# Shaping a minibinder against dihydrofolate reductase type 2

The target is dihydrofolate reductase type 2 from Escherichia coli, an enzyme that confers trimethoprim resistance. The site consists of exposed β-strands and nearby loops, met by a 74-residue minibinder. Every structure and binding outcome here comes from computation, not experiment.

Target sequence: MDQHNNGVSTLVAGQFALPSHATFGLGDRVRKKSGAAWQGQVVGWYCTKLTPEGYAVESESHPGSVQIYPVAALERVA

Starting binder: LKPPVRIEKGEWIVEVIGDFAHIYNKKTGMIIVLPLKPSYVLQDFDEKDGFIYLYFFDTEKKEFELKPLNLYPN

Folding the sequences together gives this model.
């Protein structure tokens, strides 16, 4: 888990805070398993106290639009 | 090579270091990390209705860019 006590990120150049055993990587094509459709590329990572592994997904249909989803809501698209 | 940019509004901090935007909520502990084009310079951000809106100036295109991030999609 990241240490951000002073509001400064611990990321170094060329690295960002993905978990050690990330399910998806940057650029992976993923989609929502159920509910309203969302499909596109992984463009980032997020976590919260309740979601330890989550991803930002940029829509391939609406470039520039990004939504975040927990890893369990997503599946890889070939 | 641009200097780091950090903007804090309420419970949210948006910080761009190098080619990465870091979005942090001090209250909930949410952390979001987004790689950016090297030409992006953070201008501002807003939080509204479950979105974070990031406002960049793209120094290559000489254009302002709005990047919406939906924190609570359906």
């Amino acid at each position: 888990m990241d240490q951000h006590n002073n509001g400064v990120s611990t990321l170094v150049a060329g690295q960002f805070a993905l978990p050690s055993h990330a399910t998806f990587g940057l650029g992976d094509r993923v989609r929502k398993k159920s509910g309203a459709a969302w499909q596109g590329q992984v463009v980032g990572w997020y976590c919260t106290k309740l979601t330890p592994e989550g991803y930002a997904v940029e829509s391939e249909s609406h470039p520039g639009s990004v939504q975040i989803y927990p890893v369990a809501a997503l599946e890889r698209v070939a | 090579l641009k200097p780091p940019v950090r903007i804090e509004k309420g419970e949210w901090i948006v910080e761009v270091i190098g080619d990465f935007a870091h979005i942090y909520n001090k209250k909930t502990g949410m952390i979001i990390v987004l790689p950016l084009k090297p030409s992006y310079v953070l201008q501002d951000f807003d939080e509204k209705d479950g979105f974070i809106y990031l406002y960049f100036f793209d120094t290559e295109k000489k254009e302002f860019e709005l990047k919406p991030l939906n924190l609570y999609p359906n």

At the start, binder strand 4 pairs its backbone with target W45 and C47, while binder strand 7 pairs with target V66 and I68. Each step edits the reference, meaning the best binder so far, and is compared with it.

## Step 1

Q: Binder K67, on strand 7, only grazes target G64. What does K67→M do?

A: Predicted affinity falls sharply, and the edit is dropped. No reliable bound arrangement emerges. The positive charge may matter here, though the faint original contact does not explain so large a loss.

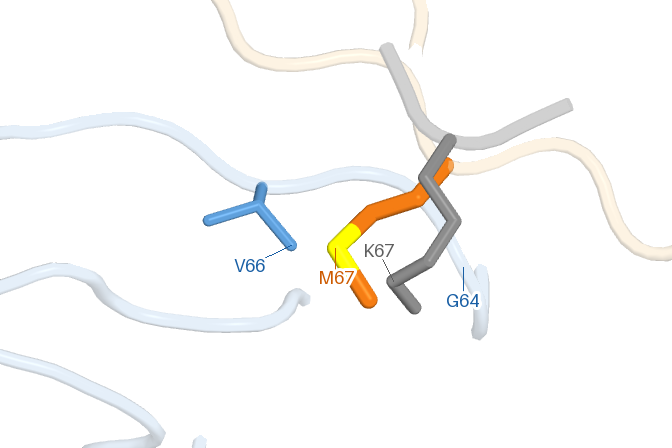
K67→M near target G64 and V66, with the old side chain gray, the new one orange and target residues blue. Only one of the repeated predictions is pictured each time, with dashes for its possible hydrogen bonds; only those that persist from model to model count as bonds in the text.

## Step 2

Q: Binder Y24, on strand 3, brushes target H4. How does Y24→F fare?

A: Predicted affinity is about the same, so the reference stays. F24 rests against target N6, and contacts elsewhere are both gained and lost. The hydroxyl appears dispensable.

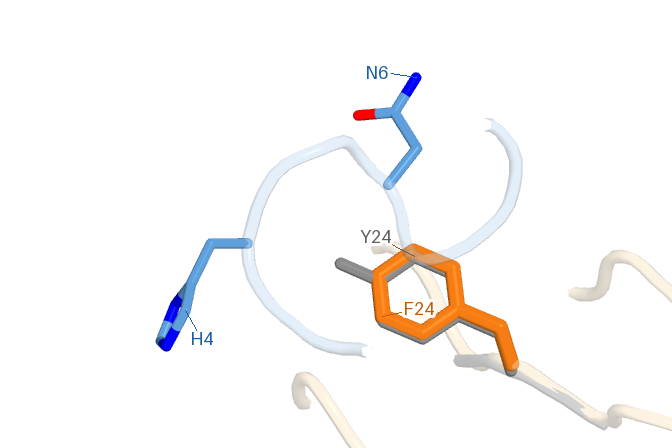
Y24→F beside target H4 and N6.

## Step 3

Q: Binder P73, in the terminal loop, lies against target Q67 and Y69. What follows from P73→L?

A: The variant is expected to be a far weaker binder and is set aside. It cannot be placed confidently on the target. Proline's compact, rigid ring may hold the tail in a shape that leucine cannot maintain.

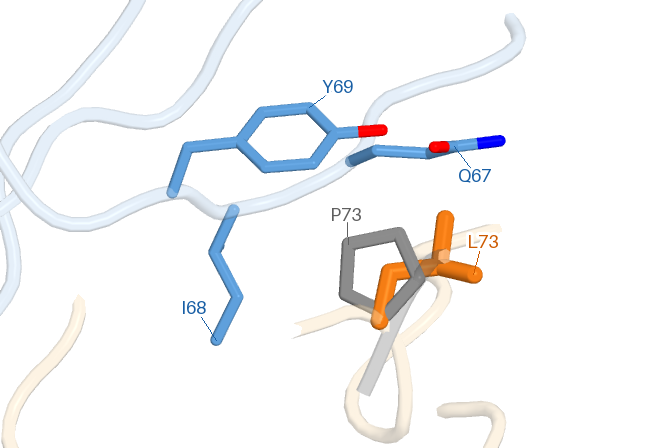
P73→L with target Q67, I68 and Y69.

## Step 4

Q: Binder I31, on strand 4, touches target C47 and shares a backbone hydrogen bond with it. Does I31→L matter?

A: Predicted affinity hardly moves, and isoleucine stays. L31 keeps the backbone bond and leans on target F16, which binder F20 no longer touches. The change may simply trade one hydrophobic contact for another.

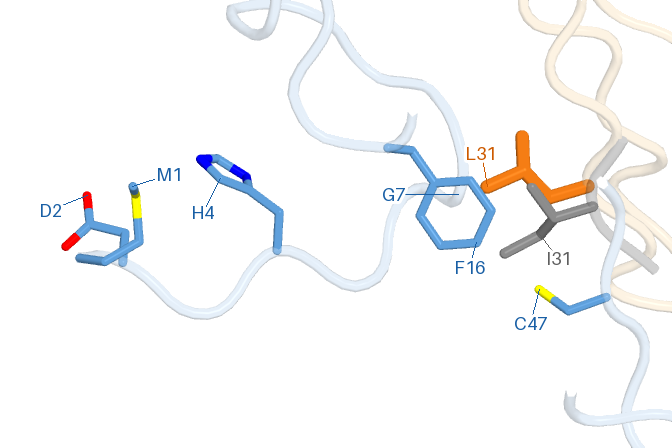
I31→L among target residues including F16 and C47.

## Step 5

Q: Binder M30, on strand 4, sits against target T48. What happens with M30→W?

A: The edit is predicted to weaken binding and is not kept. There is no trustworthy complex to inspect, but a bulky, rigid indole may not fit where flexible methionine does.

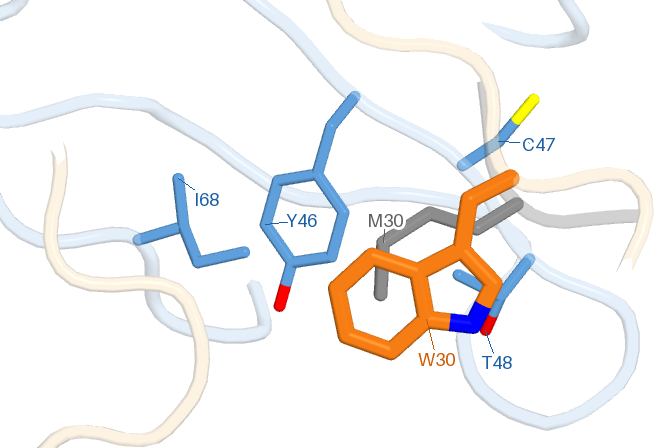
M30→W near target Y46, C47, T48 and I68.

## Step 6

Q: Binder V33, on strand 4, contacts target L11 and F16 and pairs with the backbone of target W45. What about V33→L?

A: Predicted affinity is essentially level, leaving the reference unchanged. L33 retains the pairing and the F16 contact, and touches target W45 instead of L11. Either aliphatic side chain seems adequate.

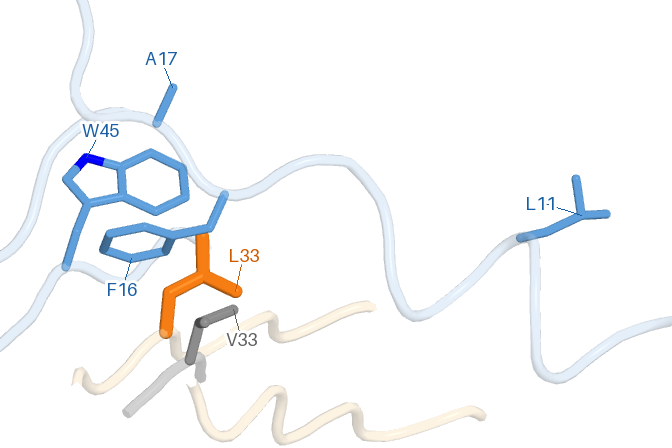
V33→L with target L11, F16, A17 and W45.

## Step 7

Q: Binder P68, on strand 7, makes a backbone hydrogen bond with target V66. What does P68→R bring?

A: Predicted affinity rises greatly, and this variant becomes the reference. The R68 backbone bonds to target G64 as well as V66, and binder K67 gains a salt bridge with target E58. Proline lacks an amide hydrogen, so replacing it probably lets the strand pairing extend.

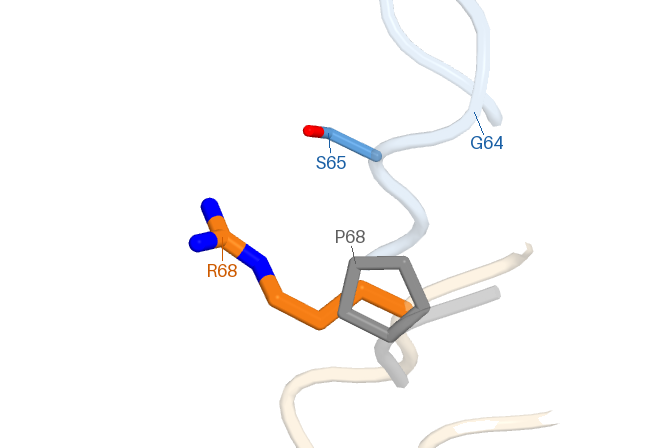
P68→R beside target G64 and S65.

## Step 8

Q: Binder G29, on strand 4, skims target C47, and binder L66, on strand 7, skims target G64. How does G29→F + L66→N compare?

A: Predicted affinity is little changed, and neither edit is kept. F29 reaches target Q15 and K49, while N66 remains at the fringe. The added contacts may be worth little, or the edits may offset each other.

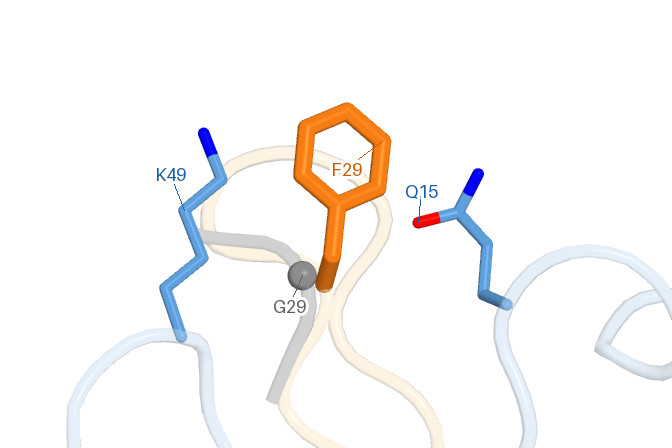
G29→F with target Q15 and K49.

## Step 9

Q: Binder N70, on strand 7, pairs with the backbone of target V66 and I68, and both touches and hydrogen-bonds to target Q67. What comes of N70→K?

A: This variant is expected to be a weaker binder, so asparagine stays. K70 still touches Q67 and pairs with V66, but the bonds to Q67 and I68 disappear, as does binder L71's contact with target I68. The short amide side chain likely helps seat this end of the strand.

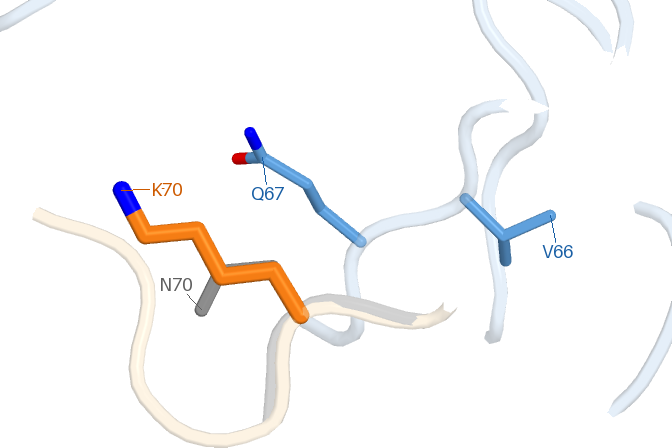
N70→K next to target V66 and Q67.

## Step 10

Q: In the current reference, binder I31 touches target F16 and C47 and pairs with the C47 backbone. What is the effect of I31→W?

A: Predicted affinity rises slightly, and the edit is carried forward. W31 preserves the pairing and lies against target V12 and F16, while binder M30 gains contact with target I68. The broad ring may cover this hydrophobic loop a little better than isoleucine or leucine.

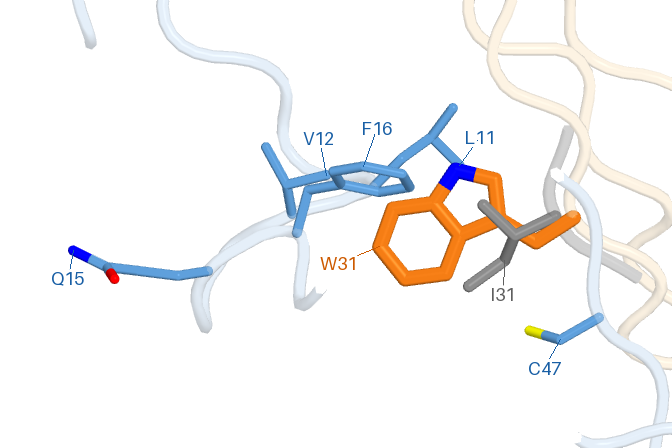
I31→W amid target L11, V12, Q15, F16 and C47.

## Step 11

Q: Binder R68 pairs with the backbone of target G64 and V66 and now also hydrogen-bonds to target S65. What does R68→S change?

A: Predicted affinity holds roughly steady, and the reference keeps arginine. S68 loses the S65 bond but preserves the pairing. This suggests that the gain in step 7 comes mainly from removing proline, with little owed to arginine's charge.

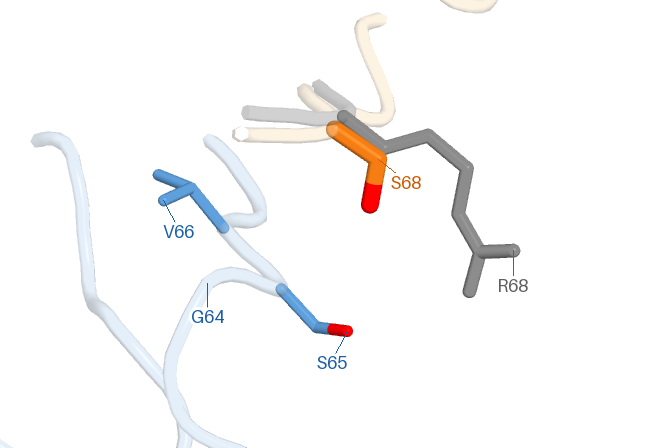
R68→S alongside target G64, S65 and V66.

## Step 12

Q: Binder I17, on strand 2, scarcely meets target S9, and the backbone of the binder's terminal N74 bonds to target K32. Where does I17→Y + N74→E lead?

A: The variant is expected to bind about equally well and is not adopted. Y17 contacts target V12, which binder W31 gives up. E74 keeps the backbone bond without forming a salt bridge, so its charge seems to add little.

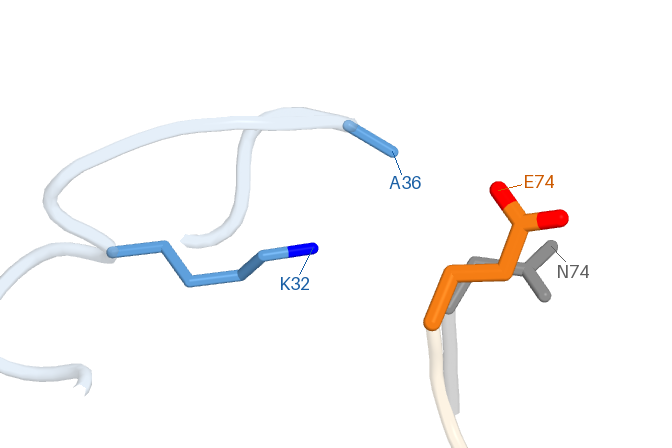
N74→E near target K32 and A36.

## Step 13

Q: Binder Y24 now rests on target L11, and binder L69, on strand 7, on target V66. How does Y24→F + L69→I turn out?

A: The pair is predicted to strengthen binding, and both edits enter the reference. Each residue keeps its partner, so the contacts do not explain the gain. β-branched isoleucine may favor the strand shape, but L69→I is never tested alone, and the neutral Y24→F result comes from a different reference.

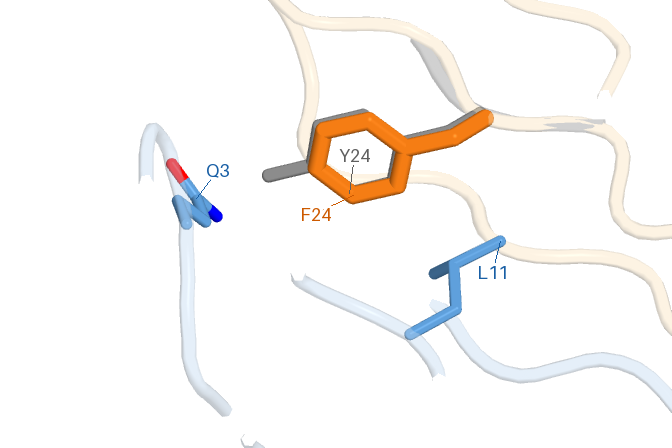
Y24→F with target Q3 and L11.

## Step 14

Q: Binder H22, on strand 3, leans on target L11. What results from H22→T?

A: Predicted affinity stays much the same, and histidine remains. The binder shifts on the target, and T22 meets target V8. This part of the interface appears to tolerate different arrangements.

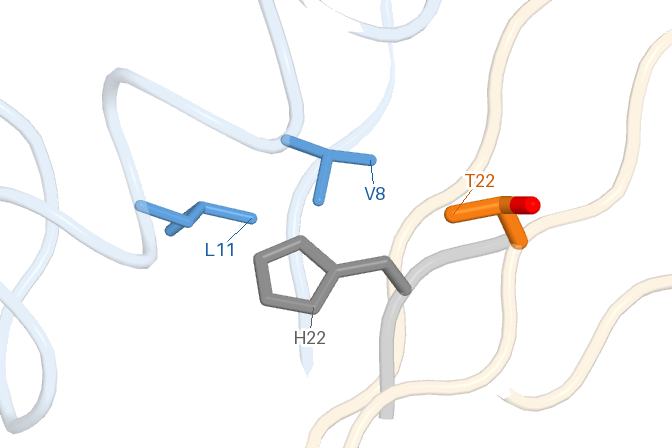
H22→T beside target V8 and L11.

## Step 15

Q: Binder P35, on strand 4, contacts target L26 and W45. What does P35→K do?

A: Predicted affinity rises, and the edit is kept. K35 still touches L26 and adds a backbone hydrogen bond with target V43. Binder F20 now meets target W45, and binder W31 reaches target V12 and A13. Restoring an amide hydrogen probably extends the pairing, though lysine's own contribution is not isolated.

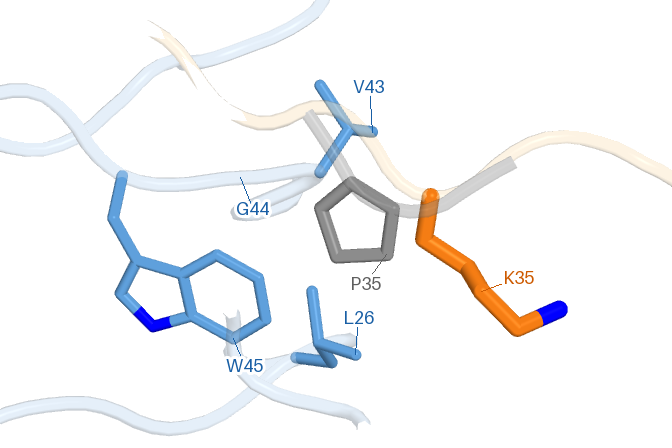
P35→K with target L26, V43, G44 and W45.

## The best design

The best design carries Y24→F + I31→W + P35→K + P68→R + L69→I and is expected to be a far stronger binder than the start.

Final binder: LKPPVRIEKGEWIVEVIGDFAHIFNKKTGMWIVLKLKPSYVLQDFDEKDGFIYLYFFDTEKKEFELKRINLYPN

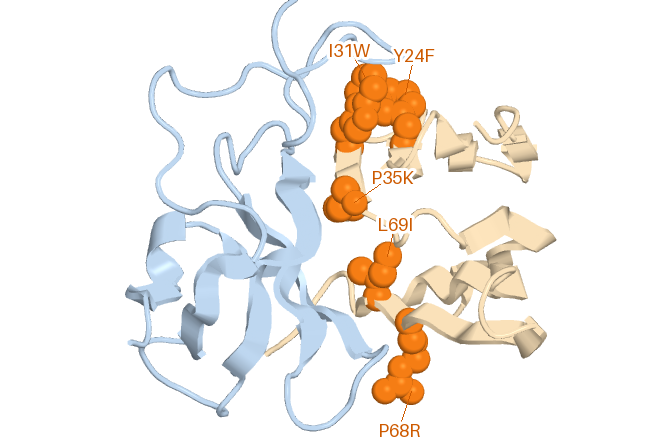
The whole final complex, with the target pale blue, the binder pale orange and side chains that differ from the start as orange spheres.

## What this target wants

The predictions favor a binder that pairs backbones along two stretches: binder positions 31, 33 and 35 with target C47, W45 and V43, and binder positions 68 and 70 with target G64, V66 and I68. Arginine or serine serves at 68, and lysine at 35.

On binder strand 4, they favor flexible methionine at 30, valine or leucine at 33 and, slightly, tryptophan at 31 against the target's hydrophobic loop. On strand 7 and the tail, they favor lysine at 67 near target E58, an aliphatic residue at 69 against target V66, asparagine at 70 bonding to target Q67, and proline at 73 against target Y69.

The predictions argue against proline at binder positions 35 and 68, where it appears to cut the pairing short, and against tryptophan at 30, methionine at 67, lysine at 70 and leucine at 73.